User: A phenylalanine sits where a loop turns into a helix on my target, a bacterial Nudix hydrolase domain-containing protein. I have an 81-residue minibinder for that surface.

Target sequence: MDNIEQPVIGVGAILVRPDGAVLLGYRDKPGESPSWCLPGGHVDAGESFEAAAVREIAEETGISDLRRPKLLAITQNLNSAVSVVTGAVLAKVKQEAEAFVLEPEVFTEWCWFSSGALPMPLFPASQAVLAHWQGHEPPVGWLTYPIASVA

Starting binder: MKEEILKLGELIFLVTFPEEGYKVVINLNRFDEETGLYVWNVQVYDEEGLIMRFTYNVSEDDIDKVVLMILEEVKKRLRER

The predicted pose of the binder on its target:
Amino acid sequence: MDNIEQPVIGVGAILVRPDGAVLLGYRDKPGESPSWCLPGGHVDAGESFEAAAVREIAEETGISDLRRPKLLAITQNLNSAVSVVTGAVLAKVKQEAEAFVLEPEVFTEWCWFSSGALPMPLFPASQAVLAHWQGHEPPVGWLTYPIASVA
Amino acid sequence: MKEEILKLGELIFLVTFPEEGYKVVINLNRFDEETGLYVWNVQVYDEEGLIMRFTYNVSEDDIDKVVLMILEEVKKRLRER
Repeated sequence: MDNIEQPVIGVGAILVRPDGAVLLGYRDKPGESPSWCLPGGHVDAGESFEAAAVREIAEETGISDLRRPKLLAITQNLNSAVSVVTGAVLAKVKQEAEAFVLEPEVFTEWCWFSSGALPMPLFPASQAVLAHWQGHEPPVGWLTYPIASVA
Repeated sequence: MKEEILKLGELIFLVTFPEEGYKVVINLNRFDEETGLYVWNVQVYDEEGLIMRFTYNVSEDDIDKVVLMILEEVKKRLRER
């Protein structure tokens, strides 16, 4: 372990309003095909998945009042040469929650979508996280390990 | 407590205790060059959510051995709840 290449351990957060809408951002980074992506990021040393979700969401959107954040599952990309896992964190927000573009080099906008009308295309890890939340099979090449019930 | 260990990657493990309903996420986060210690994240869940979280800092570089050491620490902490 002298020269450790660390696995990528991240979180994708499902922020749900009382009307059932979820927050997605349009991710448009140089060198990547644009896609809709859940807020999230890397889990830091000593940080839970839930704490990482709270921190990343505040940094990316300014939303800070997350209610009962809960790790639902861990999703795993089997096609990655580096171990890549994403924690699916569910949290509730107020109907009046407002997301701002605080990292415009990554996300160009934030929008609320009905769970029955999610946008296309989805960022791969976001697709896996949302599939689990919706009770769907994971995308081809992904595994999902449930942690807590979706409820 | 009888565990089932699933290796999700070289440095990340999901450990379940099926009879008790606990799930433990264990990952190596980094090597701290100043202390010479490997810093491991440990998160313990039940059906309702996260019930404990800590770091485990060791010089031991045998991954399988460290995972077993961490699990003994988790079992100890769960008994003390």

Expert: The structures and outcomes I describe are all computed predictions, untested by experiment. Each mutant of the binder is compared with the baseline, meaning the best design so far.

User: Is the L50A, D61V mutant predicted to enhance binding?

Expert: No, predicted binding falls. Binder Leu50 grazes target Ser48 and Glu50, while alanine reaches only Glu50. Loop residue 61 gains a faint contact with target Met1, and binder Tyr45 stops packing against target Glu50. Either substitution could be responsible.

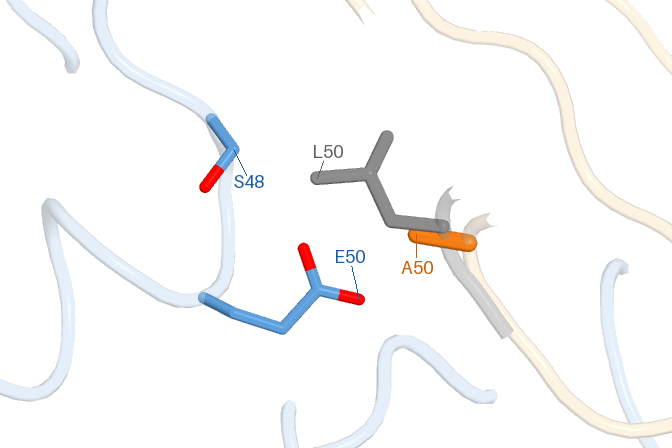
L50A beside target Ser48 and Glu50, with the old side chain gray, the new one orange and target residues blue. Dashes in these pictures mark polar contacts in a single prediction; the discussion ignores those that don't recur across predictions.

User: If we introduce L8S and N29M, should we expect improvement?

Expert: No, expect a large decline. In the baseline, binder Leu8 lies against target Tyr145 and makes a backbone hydrogen bond to target Gln76, while binder Asn29 meets target Ala45. The mutant has no reliable placement, so its contacts cannot be read.

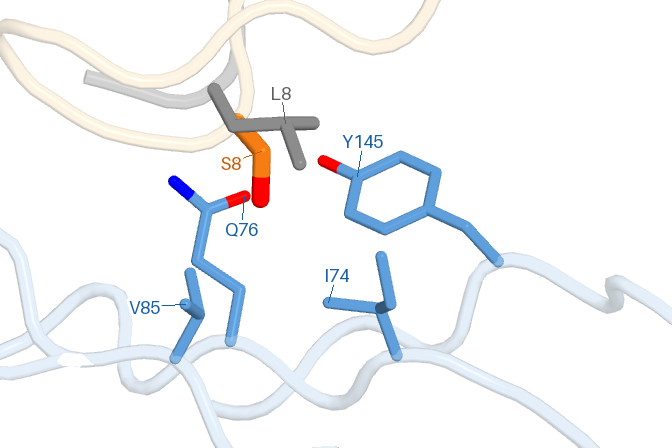
L8S overlaid on the earlier pose, near target Ile74, Gln76, Val85 and Tyr145.

User: Should I expect I12V to leave binding intact, or change it?

Expert: Expect a change for the better, and I12V joins the baseline. On the binder's second strand, valine keeps isoleucine's contacts with target Ile9 and Val85 and adds Pro7. Being one carbon smaller may let it settle more closely into this nonpolar patch.

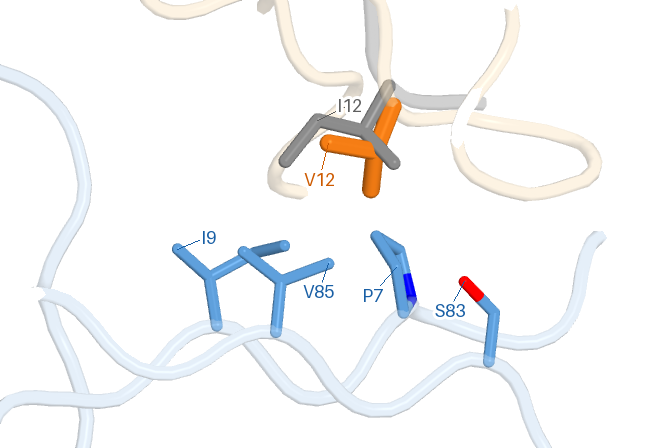
I12V among target Pro7, Ile9, Ser83 and Val85.

User: Does N29S with Q43Y enhance predicted binding?

Expert: No, it sharply reduces predicted binding. Binder Ser29 still meets target Ala45. Binder Gln43 rests on target Ser48 and Phe49 and hydrogen-bonds to the Phe49 backbone, whereas tyrosine leaves Phe49 and bonds to the Glu47 backbone. Binder Lys23 and Asn41 also each lose a hydrogen bond. This pair alone cannot assign the blame.

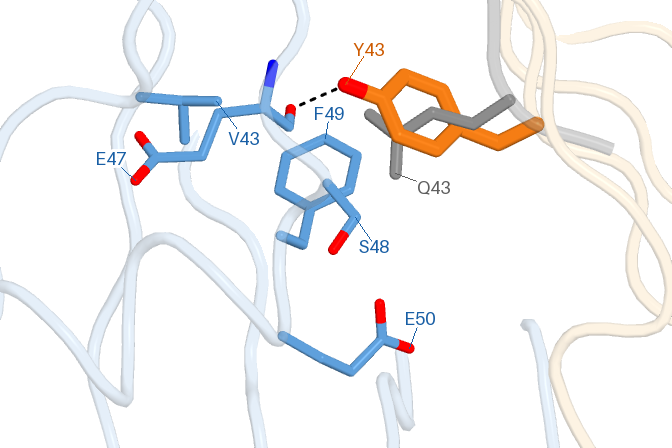
Q43Y beside target Glu47, Ser48 and Phe49.

User: Should we expect improvement from L8S alone?

Expert: No, expect a steep decline, with no dependable bound arrangement. Serine could still make the backbone bond to target Gln76, so the likely loss is leucine's nonpolar bulk, which joins the binder's first strand to the ring of target Tyr145.

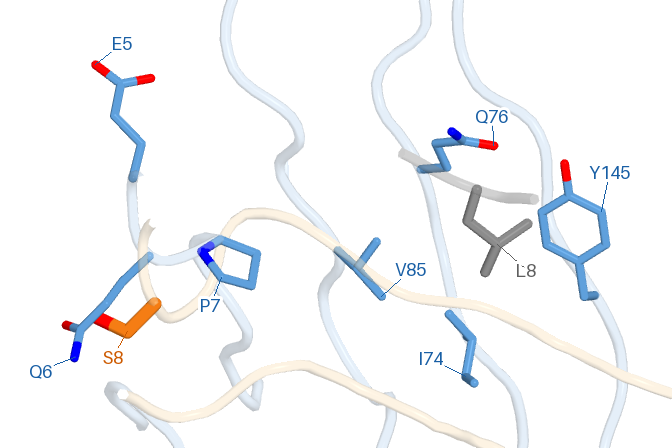
L8S overlaid on the earlier pose, with target Gln76 and Tyr145.

User: Would you expect K23E to preserve binding, or change it?

Expert: Expect a change, much for the worse. Binder Lys23, on the third strand, hydrogen-bonds to the backbone of target Pro146 and leans on Ile147. The mutant cannot be placed with confidence. Glutamate's charged side chain cannot donate a hydrogen bond to a backbone carbonyl, which may explain this.

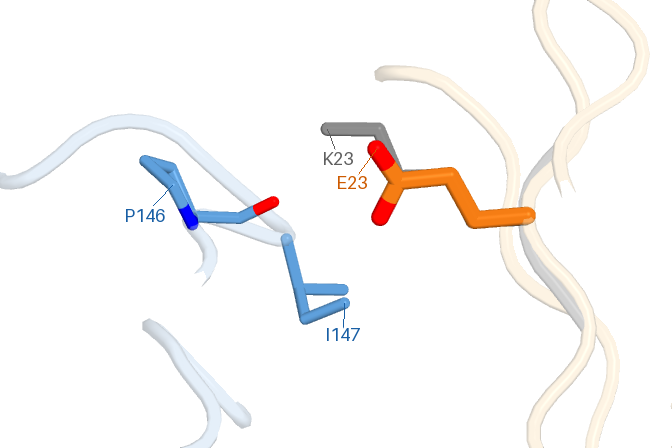
K23E overlaid on the earlier pose, near target Pro146 and Ile147.

User: Is the N29H, Y45Q mutant predicted to bind better?

Expert: No, it is predicted to bind far worse. In the baseline, binder Asn29 touches target Ala45, and binder Tyr45 hydrogen-bonds to target Glu50 while contacting Leu71 and Ile147. No trustworthy complex emerges for the mutant, and the two effects cannot be separated.

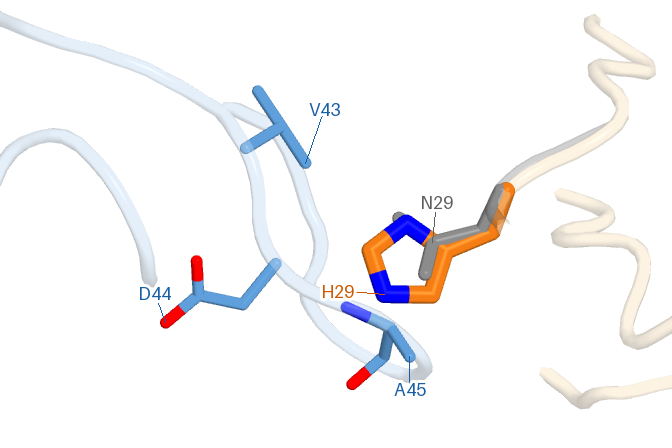
N29H overlaid on the earlier pose, near target Val43, Asp44 and Ala45.

User: If we introduce V25A, should the binder improve?

Expert: No, expect a large drop. Binder Val25, on the third strand, sits against target Phe49 and Ile74. With alanine the binder's position becomes uncertain, plausibly because removing two methyl groups leaves a gap between hydrophobic surfaces.

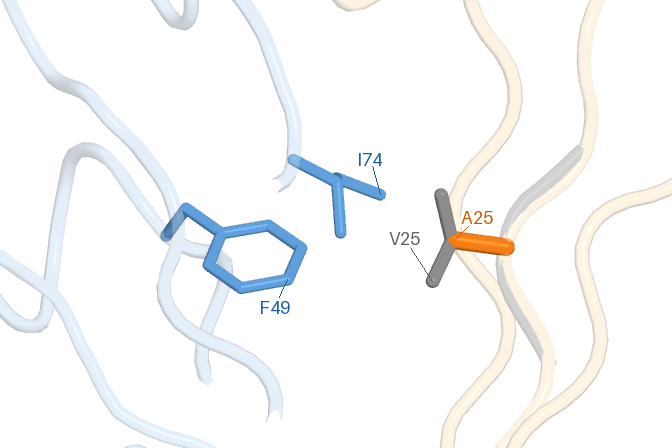
V25A overlaid on the earlier pose, facing target Phe49 and Ile74.

User: Should I expect V25Y to leave binding intact, or change it?

Expert: Expect it to become far worse, again without a reliable placement. Tyrosine probably crowds target Phe49 and Ile74 and brings a hydroxyl into nonpolar surroundings. Together with alanine, it suggests a limited size range here.

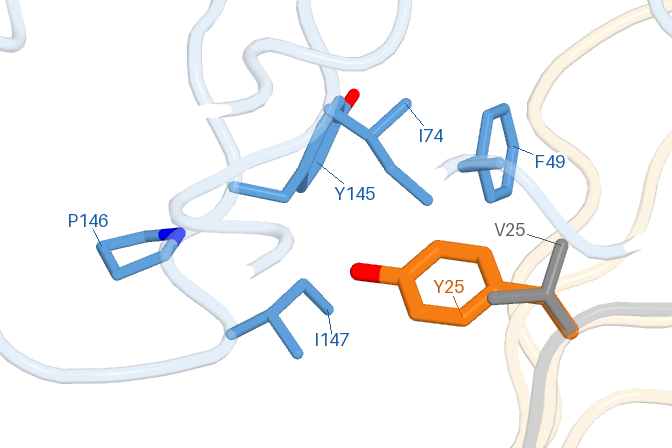
V25Y overlaid on the earlier pose, near target Phe49, Ile74 and Ile147.

User: Does Q43Y by itself enhance predicted binding?

Expert: No, predicted binding falls steeply. This fourth-strand residue again trades its hydrogen bond to the target's Phe49 backbone for one to Glu47, and binder Asn41 loses contact with target Asp44 and Ala45. A slim amide seems to suit the start of the target helix better than a rigid ring.

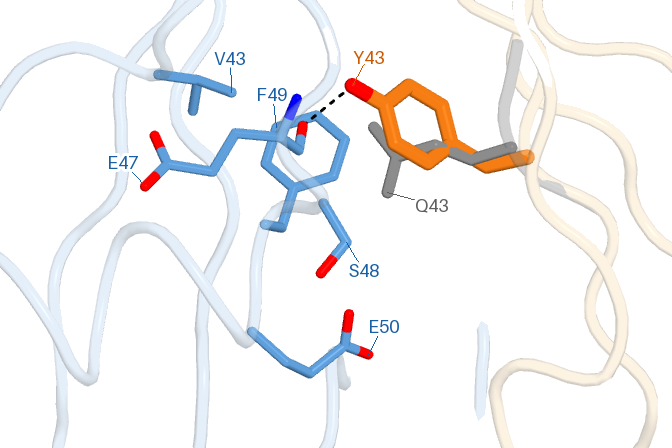
Q43Y with target Glu47, Ser48, Phe49 and Glu50.

User: If we introduce N29V, should we expect improvement?

Expert: No, expect no meaningful change, so the baseline keeps Asn29. Valine rests on target Ala45 as asparagine does. Nearby, binder Asn41 gives up target Asp44, Ala45 and Gly46 for a hydrogen bond to the Glu47 backbone, suggesting it can switch partners along this loop.

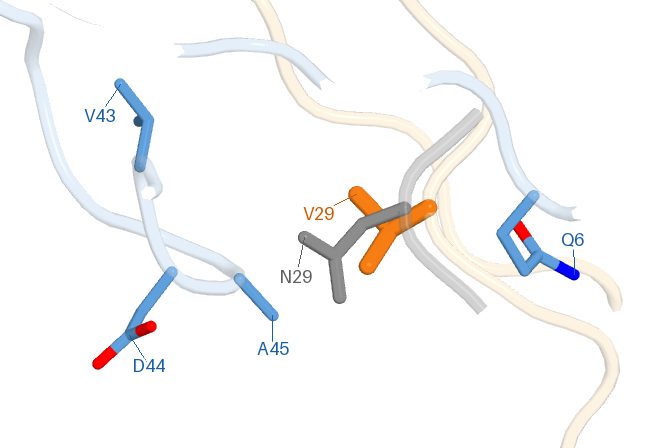
N29V near target Asp44 and Ala45.

User: Should I expect R30H with Q43S to alter binding?

Expert: Yes, expect it to worsen. Binder Arg30 skims target Gln6 and Ala45, and histidine skims only Ala45. Binder Ser43 hardly reaches target Ser48 and loses Phe49 altogether. Serine may be too short, though R30H could also contribute.

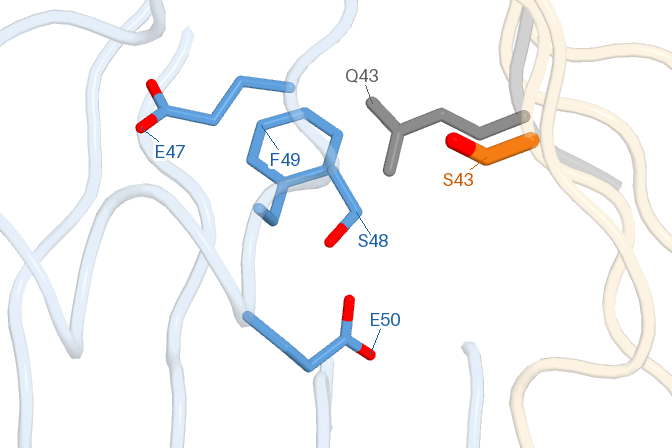
Q43S beside target Ser48 and Phe49.

User: Is R30Y predicted to enhance binding?

Expert: No, it is predicted to reduce it. On the binder's third strand, tyrosine replaces arginine's glancing contacts with firmer packing on target Ala45. The contacts do not explain the decline.

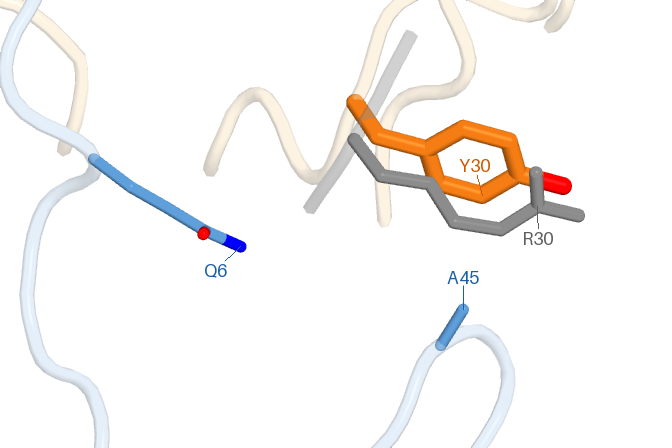
R30Y near target Gln6 and Ala45.

User: If we introduce V25I and I63P, should the binder improve?

Expert: Yes, improvement is expected, and both enter the baseline. Binder Ile25 keeps target Phe49 and here meets Ile147 in place of Ile74. In the binder's helix, Pro63 contacts target Met1, where isoleucine has no steady partner, and binder Leu11 also gains Met1. Fuller nonpolar packing at either site could account for the gain.

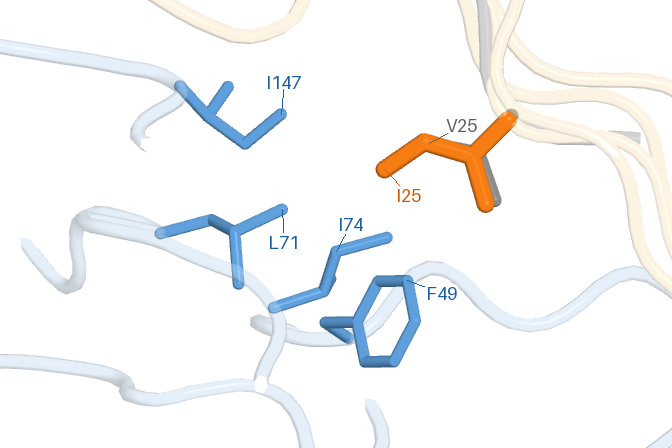
V25I among target Phe49, Leu71, Ile74 and Ile147.

User: Should I expect G9A with N41I to leave binding intact, or change it?

Expert: Expect a large change for the worse, with no convincing bound position. In the baseline, binder Gly9 brushes target Ser83, and binder Asn41 hydrogen-bonds to the backbone of target Asp44 and Gly46. Isoleucine's side chain cannot make such bonds, and alanine may crowd the first strand, but neither effect is isolated.

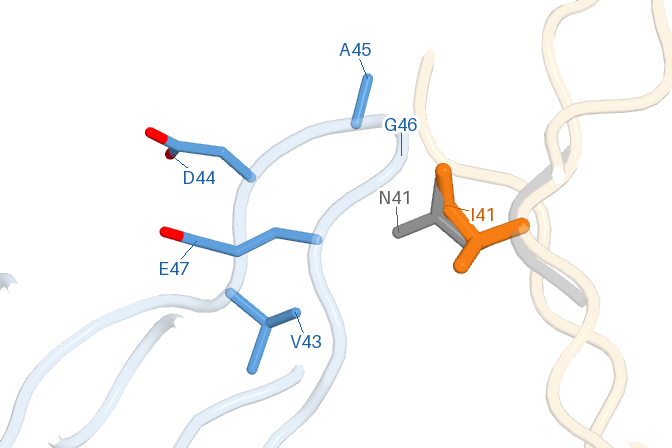
N41I overlaid on the earlier pose, along target Asp44, Ala45 and Gly46.

User: Does E10H enhance predicted binding?

Expert: No, predicted binding weakens. Glu10, in a binder loop, lies against target Ile4, whereas histidine only grazes target Asp2, Glu5 and Pro7. Binder Leu11 loses Ile4 too, so the loop appears to fit the target's N-terminal segment less well.

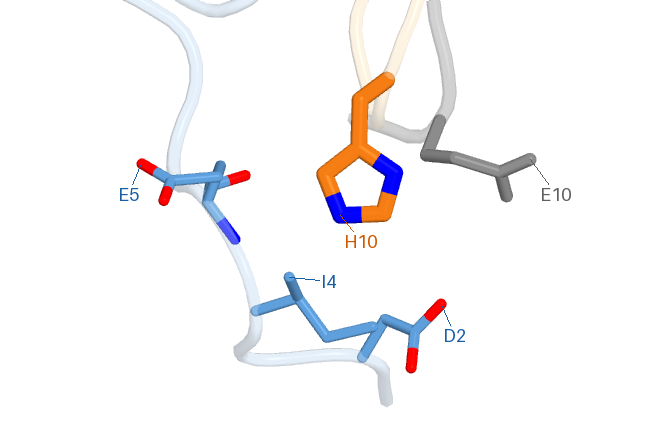
E10H near target Asp2, Ile4 and Glu5.

User: With R53V, should we expect improvement?

Expert: Yes, a large improvement is expected, and R53V joins the baseline. On the binder's fifth strand, valine forfeits arginine's hydrogen bond to the backbone of target Gly46 but nestles against Gly46, Glu47 and Ser48. Binder Leu50 gains target Ser48, binder Thr55 gains target Ala45, and binder Asn41 shifts a hydrogen bond from target Asp44 to Glu47. A compact, strand-favoring side chain may let the sheet lie closer to this loop.

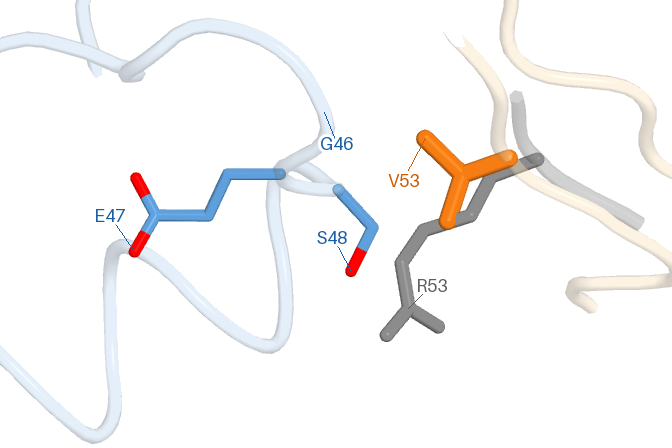
R53V beside target Gly46, Glu47 and Ser48.

User: Should I expect L11M with Y45N to leave binding intact, or change it?

Expert: Expect it to stay about the same, so neither is kept. Binder Met11 retains target Ile4 and Pro7 but loses Met1, and other contacts with that segment rearrange. Binder Asn45 retains target Ile147 but loses Glu50 and Leu71. Binder Gln43 picks up a hydrogen bond to target Glu50, which may compensate.

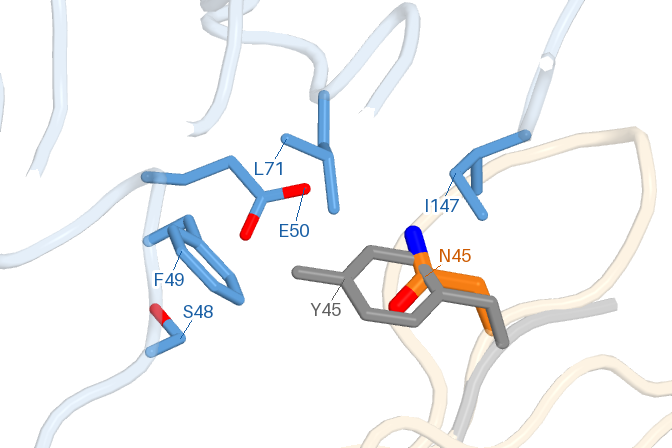
Y45N near target Glu50, Leu71 and Ile147.

User: Is L6I predicted to enhance binding?

Expert: No, predicted binding is essentially unaltered, and the baseline keeps Leu6. Both side chains reach from the first strand to target Tyr145, apparently offering similar nonpolar surface.

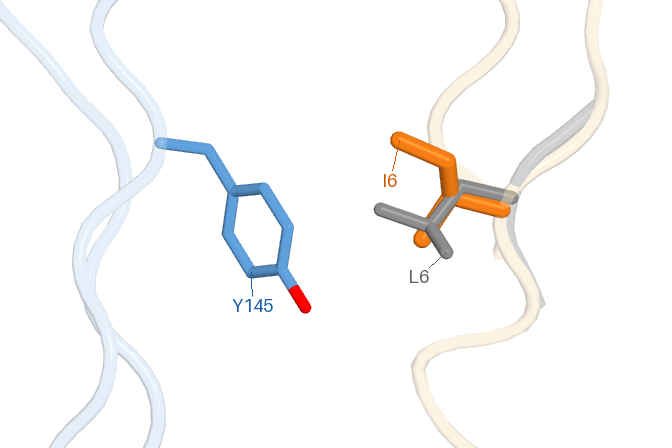
L6I against target Tyr145.

User: Which design is best overall?

Expert: The one carrying I12V, V25I, R53V and I63P. It is predicted to be far better than the start, with a confidently modelled interface.

Final binder: MKEEILKLGELVFLVTFPEEGYKVIINLNRFDEETGLYVWNVQVYDEEGLIMVFTYNVSEDDPDKVVLMILEEVKKRLRER

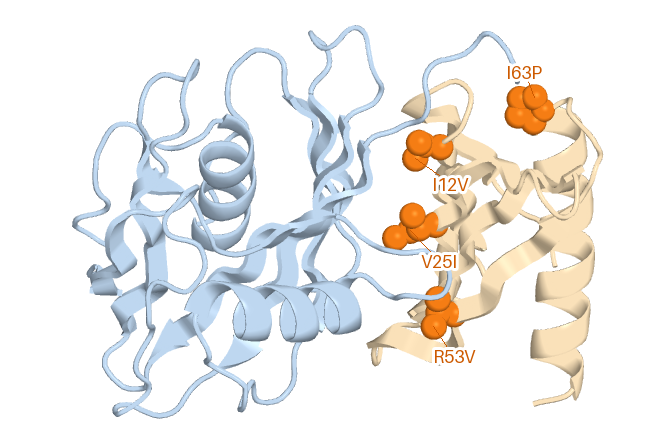
The whole final complex, with the target pale blue, the binder pale orange and side chains that differ from the start as orange spheres.

User: What does this target want from a binder?

Expert: The predictions favor a sheet with well-sized aliphatic side chains. That means binder Leu8 against target Tyr145, with leucine or isoleucine at position 6 alongside, and binder Val12 against target Pro7 and Ile9. Binder position 25, facing target Phe49, takes valine or isoleucine, although isoleucine's gain is seen only together with Pro63.

Along the target's loop and helix from Asp44 to Phe49, they favor compact valine at binder position 53 and glutamine at 43 to bond with the backbone. Binder Asn41 probably serves a similar role, and binder Lys23 reaches the backbone of target Pro146. Binder position 29 tolerates valine, and 45 tolerates asparagine, at least alongside L11M.

In the binder, the predictions argue against serine at 8, glutamate at 23, alanine or tyrosine at 25 and tyrosine at 43, and less strongly against histidine at 10 and tyrosine at 30.